# Minibinder variants against a bacterial DUF6966 domain-containing protein

Target, a bacterial DUF6966 domain-containing protein or one domain of it: MTKFSNNQSEPSNWEEQLELLQGYTLELQSLAREMVTLLRAHNESNWEQIYSNFAQAIGNSKSNRQRLKAIDYIHSIYGGMGSWNDFYLLALGEAEKQRMSLGIAIYNLANKTKTQILTGPEEPKRSLWEKLKGKLS

Starting minibinder, 70 residues: MRRLTDADYREEVRRHLEFLRAAARIVRSNPGVPEEIKAQLRGMASYAERFARIWGMDVSEFPSLRRALA

The predicted pose of the binder on its target:
Amino acid sequence: MTKFSNNQSEPSNWEEQLELLQGYTLELQSLAREMVTLLRAHNESNWEQIYSNFAQAIGNSKSNRQRLKAIDYIHSIYGGMGSWNDFYLLALGEAEKQRMSLGIAIYNLANKTKTQILTGPEEPKRSLWEKLKGKLS
Amino acid sequence: MRRLTDADYREEVRRHLEFLRAAARIVRSNPGVPEEIKAQLRGMASYAERFARIWGMDVSEFPSLRRALA
Repeated sequence: MTKFSNNQSEPSNWEEQLELLQGYTLELQSLAREMVTLLRAHNESNWEQIYSNFAQAIGNSKSNRQRLKAIDYIHSIYGGMGSWNDFYLLALGEAEKQRMSLGIAIYNLANKTKTQILTGPEEPKRSLWEKLKGKLS
Repeated sequence: MRRLTDADYREEVRRHLEFLRAAARIVRSNPGVPEEIKAQLRGMASYAERFARIWGMDVSEFPSLRRALA
């Protein structure tokens, strides 16, 4: 039997978009908490705090503005000298491989979330009057 | 940790919209601009306008970006 993957991966309205974004932000929070655990185990308190701050910000986000601010925060650590990319000098071996994998996953999912916010359905601006008018139509 | 204010985000968006307005003016004055360049500018304009709406900015001052780039 030919399987149609449900083509509903792309949201068609704000409610579907919000559900998708909430899934992304929960996954980001989970990945960031894994990173915090790894960094704590290796006594990297400065980097640990950065990812802890991100986990809290992305997990508590309630609006696209808040989501974008959290994403901007975490993206800012991935460029330049002394950045996340220079951080690999911290450890070698399996722990470093795990750190790199988590860092890349967080970066990519944050970017995916940002793109979805900027290209997907927008949050409607609805007054109580506009909601009532819709019901009366 | 450095935190940007809502005003900082609005100023960055405003700067991007001003750049796109200037680029659109060049496109209108130059019929030889490749379609690929116009398409890139239309995408950038779409992104900037969406960002502006998220920050509650009035983008009506930039009314012809899509028309100029069409």

The site was mostly helical. One stretch of the target presented the charged R65, K69 and D72 among N64, L68, Y73, S76 and I77, with I50 nearby. Another presented I117, L118 and T119 at the end of a helix, followed by G120 and E122 in a loop. The binder faced this surface with its N-terminal loop and helices 1 and 2. All structures and binding outcomes here are computer predictions, not measurements.

Step 1. Y9F, in binder helix 1, made the modelled interaction much weaker than that of the starting design. Y9 had rested against target K69 and D72 and hydrogen-bonded to D72. Phenylalanine keeps the ring and lacks only the hydroxyl, which suggests that this bond mattered. The variant could not be placed reliably on the target, so its own contacts were unknown.

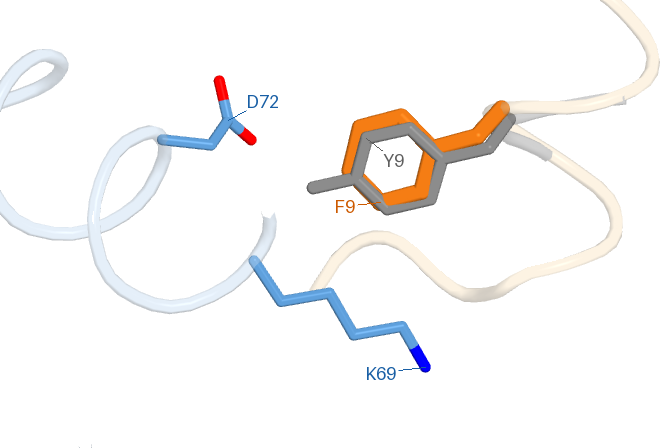
Y9F beside target K69 and D72, with the old side chain in gray, the new one in orange and target residues in blue. Here and below, any dashes link polar atoms that lie close in one sampled model; the text counts only contacts that most of the models share.

Step 2. With Y9H/W55V, the modelled interaction got weaker. W55, in binder helix 2, had covered target R65, L68 and K69, a patch where leucine and the long carbon stems of basic residues suit a broad ring. Valine offers much less surface, and histidine may not reach target D72 as tyrosine did. No dependable pose emerged, and the two effects could not be separated.

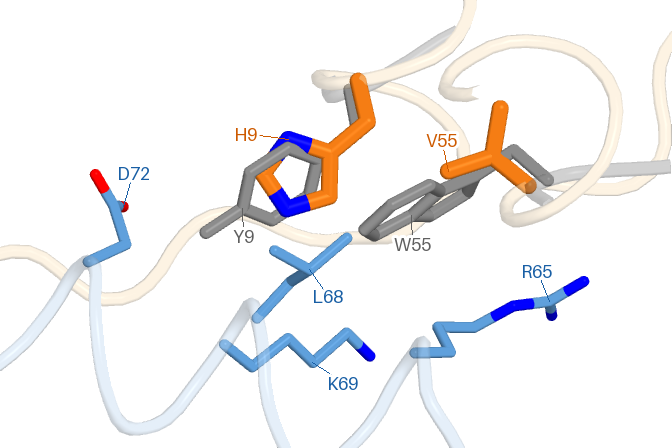
Y9H/W55V with target R65, L68, K69 and D72.

Step 3. R50H/W55E, both in helix 2, weakened the modelled interaction sharply. Binder R50 had hydrogen-bonded to the backbone of target I117, L118 and G120 and formed a salt bridge with E122. Histidine is shorter and usually neutral, while glutamate at 55 would bring a charge toward target L68. Either could have been costly, but the binding geometry was uncertain.

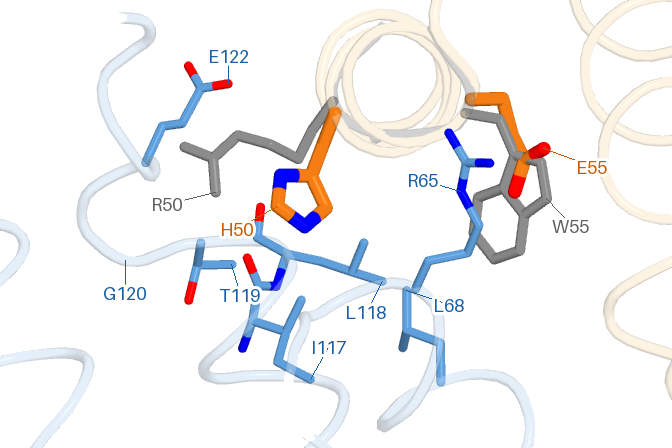
R50H/W55E with target R65, L68, I117 to G120 and E122.

Step 4. L4P/D6L left the modelled interaction far weaker. L4, in the binder's N-terminal loop, had only grazed target D72, whereas D6 in helix 1 had formed salt bridges with target R65 and K69. Leucine cannot pair with those charges, and proline may have bent the loop. Without a trustworthy pose, both explanations remained inferences.

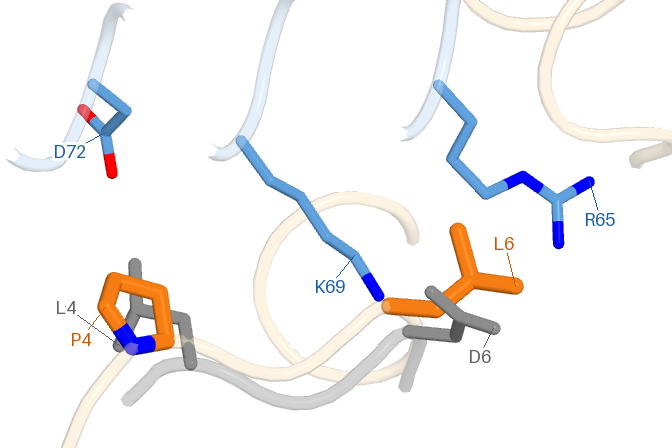
L4P/D6L near target R65, K69 and D72.

Step 5. The modelled interaction became much weaker with Y9R. Arginine could in principle pair with target D72, but it gives up the tyrosine ring and brings a positive charge toward target K69. No reliable placement was found to show whether such a pair formed.

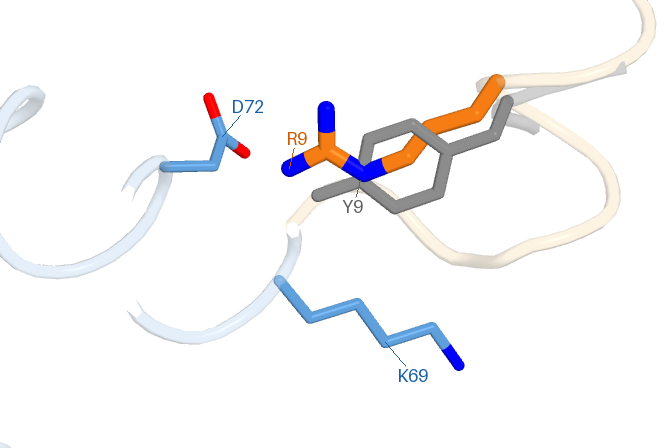
Y9R beside target K69 and D72.

Step 6. Y9W/Y47T greatly weakened the modelled interaction. Tryptophan is bulkier than tyrosine and lacks the hydroxyl that had met target D72. Binder Y47, in helix 2, had lain against target L118 and T119, which a small threonine would probably cover less well. The pose was unresolved, and neither mutation could be blamed alone.

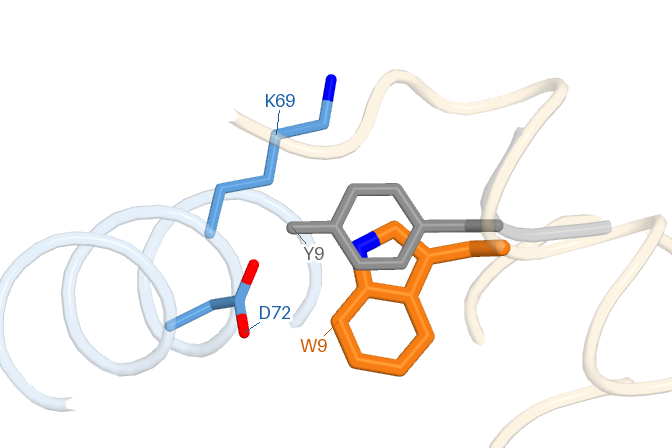
Y9W beside target K69 and D72.

Step 7. Y9S gave a weaker modelled interaction, so the starting sequence remained the best design so far. Serine has a hydroxyl but is probably too short to reach target D72 or lie along K69. The loss was milder than with phenylalanine or arginine, and with no credible pose, the contacts could not explain why.

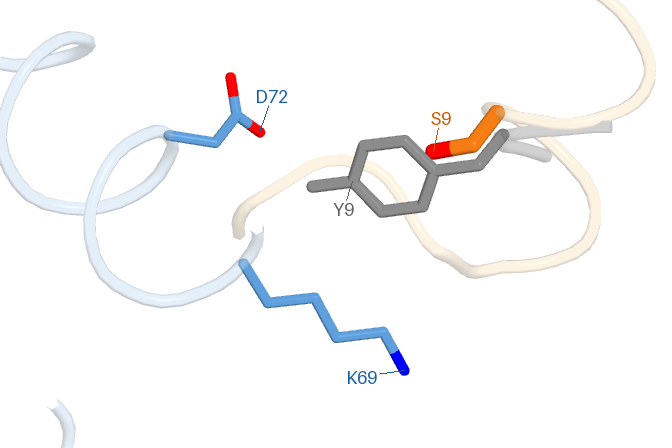
Y9S beside target K69 and D72.

Step 8. M1P, at the tip of the binder's N-terminal loop, made the modelled interaction much stronger. Methionine had touched target Y73, while proline nestled against target I50, Y73 and I77. Binder R2 gained a backbone hydrogen bond to target S76 and binder R3 settled against Y73, although Y9 lost its packing against target D72. A compact, rigid ring plausibly suited this hydrophobic patch and helped position the loop. M1P was carried forward.

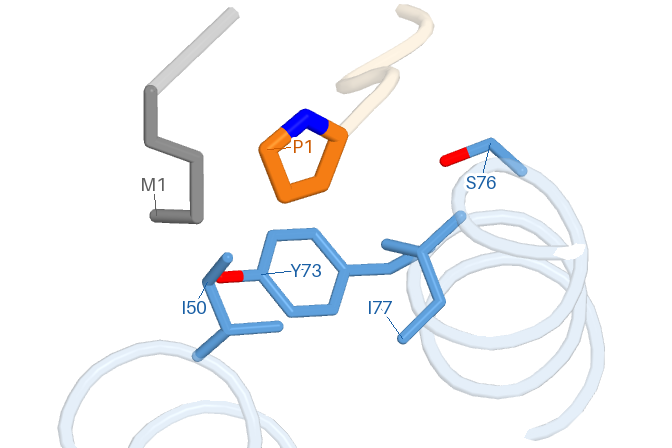
M1P with target I50, Y73, S76 and I77.

Step 9. Added to the M1P design, F51T/R53E made the modelled interaction far weaker. In helix 2, F51 had contacted target L68 and L118, and R53 had formed a salt bridge with target E122. Threonine removes most of that hydrophobic surface, and glutamate would set like charges together. Both were plausible causes, though the complex could not be modelled with confidence.

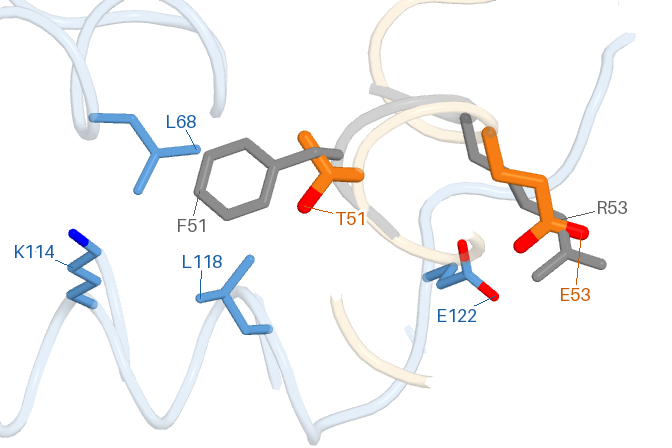
F51T/R53E with target L68, K114, L118 and E122.

Step 10. R53G alone weakened the modelled interaction greatly. Glycine cannot form the salt bridge to target E122, and it also tends to destabilize helices. No settled pose distinguished these effects, but this step and the previous one were both consistent with a need for positive charge here.

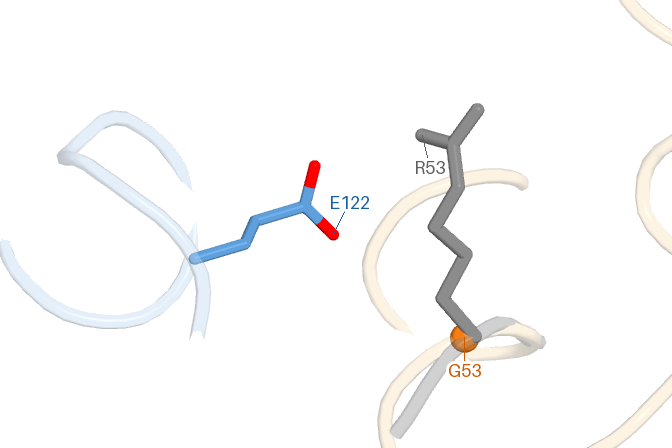
R53G opposite target E122.

Step 11. A much weaker modelled interaction followed R50I/F51V. Isoleucine has no side-chain donors for the target backbone and no charge for target E122, while valine has less reach than phenylalanine toward target L68 and L118. Both are also beta-branched, which may have strained helix 2. The variant found no convincing position on the target.

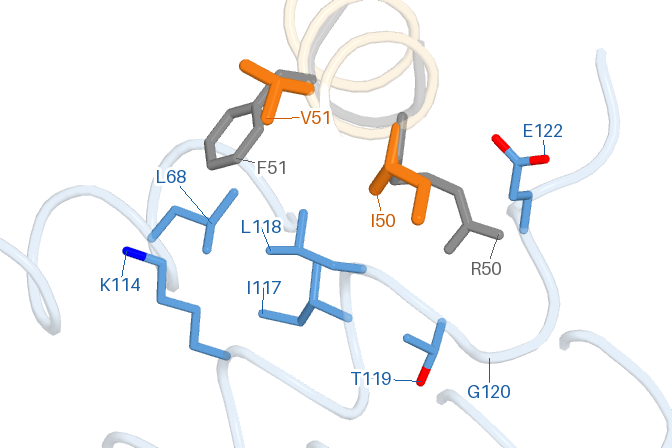
R50I/F51V with target L68, K114, I117 to G120 and E122.

Step 12. R3E/L4F, in the N-terminal loop, strengthened the modelled interaction. E3 lay against target Y73 as arginine had, and F4 packed against target D72, where leucine had only brushed K69 and D72. Binder Y9 gained a hydrogen bond to the backbone of target L68, while P1 lost contact with target I77. The larger ring may have filled the interface better, but neither mutation was tested alone. Both joined M1P in the best design so far.

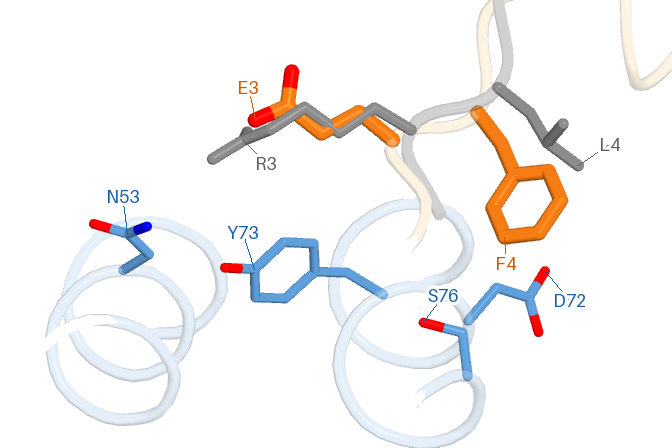
R3E/L4F with target N53, D72, Y73 and S76.

Step 13. R50H, this time by itself, made the modelled interaction much weaker than in the step 12 design. Arginine had bonded to the backbone of target I117, L118 and G120, leaned on L118, T119 and E122, and paired with E122. Its long, positive side chain suits the exposed carbonyls at a helix end. Histidine probably lacked the reach and charge, although its placement was uncertain.

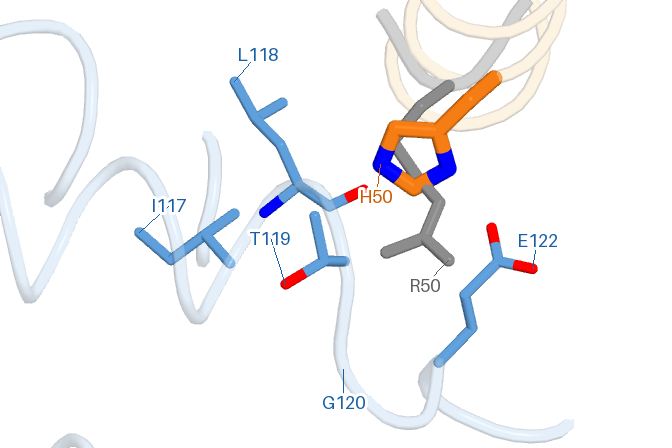
R50H with target I117, L118, T119, G120 and E122.

Step 14. With D6T, the modelled interaction weakened steeply. Threonine is polar but neutral, so it cannot replace the salt bridges to target R65 and K69. No reliable pose was obtained, but this single mutation supported what step 4 had suggested: the basic patch favors a negative charge at binder position 6.

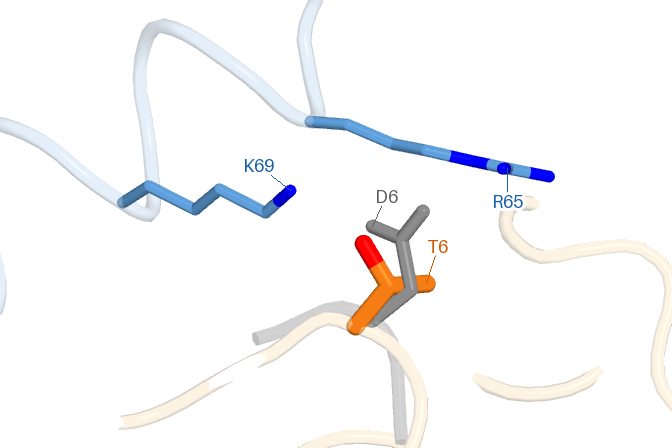
D6T near target R65 and K69.

Step 15. Y9R/W55F produced a far weaker modelled interaction. R9 formed a salt bridge with target D72, but lost tyrosine's packing against K69 and its bond to the L68 backbone. F55 kept contact with target R65 and L68 and added K69. Elsewhere, binder P1 and E3 came away from target Y73, and D6 lost its bridge to target K69. Given step 5, Y9R may have accounted for the loss, leaving the effect of W55F unknown.

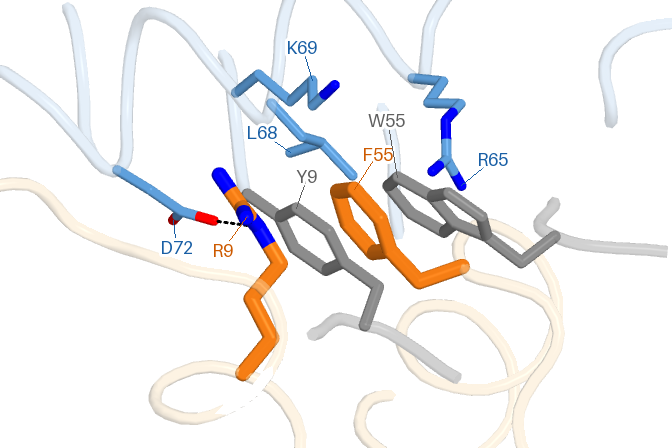
Y9R/W55F with target R65, L68, K69 and D72.

Step 16. R50H/G56E also left the modelled interaction much weaker. G56, in the binder loop after helix 2, had made only glancing contact with target R65. Glutamate there might attract that arginine, but no dependable structure showed this. R50H had been very costly alone, and G56E did not make up for it.

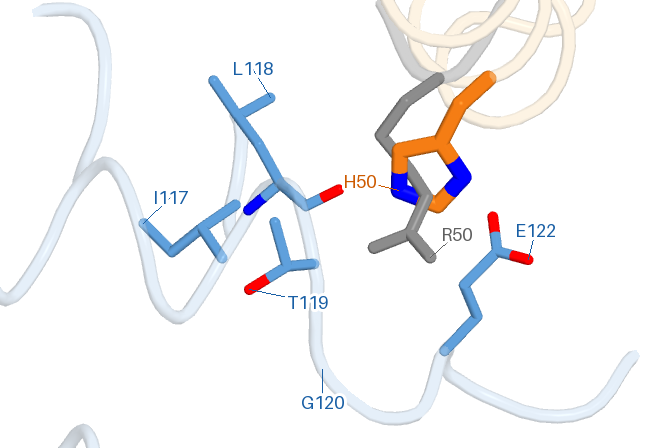
R50H beside target I117 to G120 and E122.

Step 17. The modelled interaction got far weaker with R10W/W55Q. R10, in binder helix 1, had held a positive charge near target R65, and tryptophan removed that charge without making a steady contact. Q55 only skimmed target R65 and L68, which W55 had covered. Binder Y9 lost its bond to the target L68 backbone, R50 its packing against target T119, and I54 its backbone bond to target R65. Losing the ring at 55 was a likely cause, though it was not isolated.

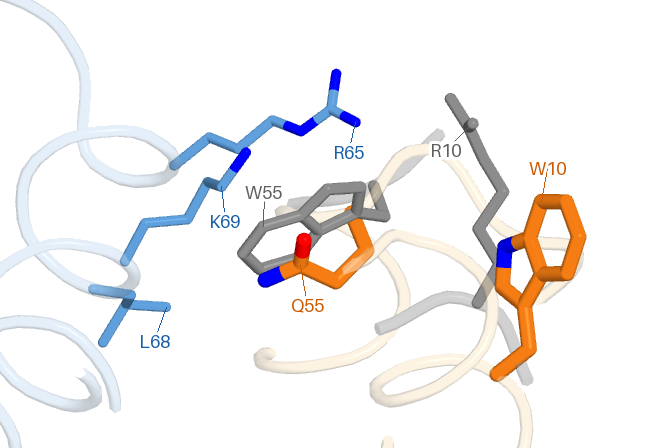
R10W/W55Q with target R65, L68 and K69.

Step 18. With R10M/F51L, the modelled interaction got stronger. M10 made no lasting target contact but removed the like charge near target R65. L51 touched target L68 and L118 more lightly than phenylalanine had, while binder Y9 gained packing against L68. Reduced repulsion or extra room for Y9 could have helped, but the contributions could not be separated. Both mutations were kept.

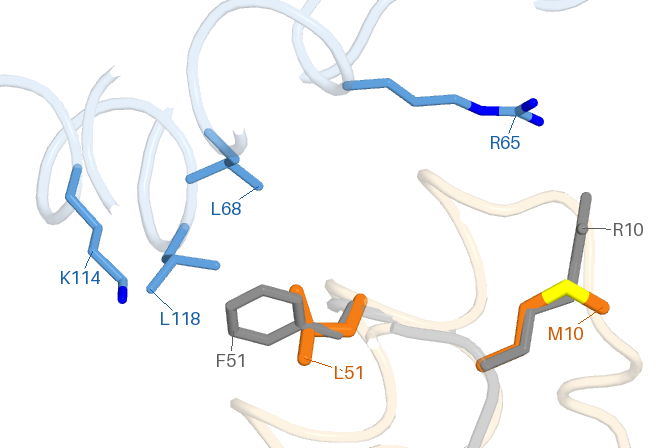
R10M/F51L with target R65, L68, K114 and L118.

The best design overall carried M1P/R3E/L4F/R10M/F51L. Its modelled interaction was much stronger than that of the start, and its interface was predicted with confidence.

Final sequence: PREFTDADYMEEVRRHLEFLRAAARIVRSNPGVPEEIKAQLRGMASYAERLARIWGMDVSEFPSLRRALA

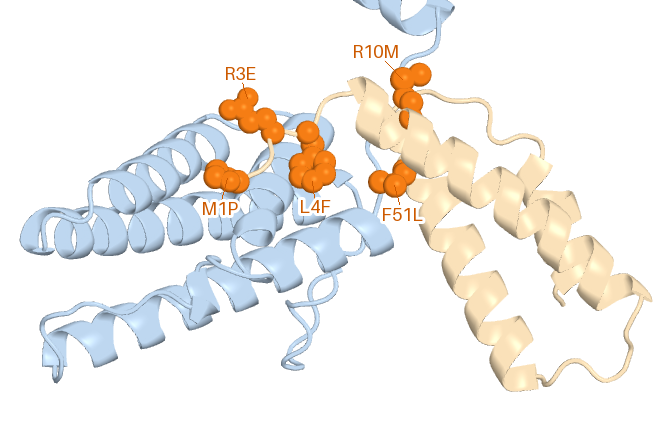
The whole final complex, with the target in pale blue, the binder in pale orange and the side chains that differ from the start as orange spheres.

The predictions favored a binder that engaged the target with its N-terminal loop and both helices. In the loop, they favored proline at 1 against target I50 and Y73, with a backbone bond from residue 2 to target S76. E3 and F4 were favored as a pair, against target Y73 and D72. In helix 1, the preferred residues were aspartate at 6, paired with target K69, and tyrosine at 9, which combined ring packing with hydrogen bonds to target D72 and the L68 backbone.

In helix 2, the predictions favored arginine at 50 for the backbone at the target's helix end, and arginines at both 50 and 53 for target E122. Binder Y47 covered target L118, I54 met target N64 and R65, and W55 covered target R65 and L68, although none of these three was varied alone. Neutral methionine at 10 and leucine at 51 were favored together.

The changes to avoid, on these predictions, were replacing binder Y9, even with phenylalanine, removing the negative charge at 6, and giving up either arginine at 50 or 53. Small or polar residues at 47, 51 and 55 also looked unfavorable, but appeared only alongside other mutations.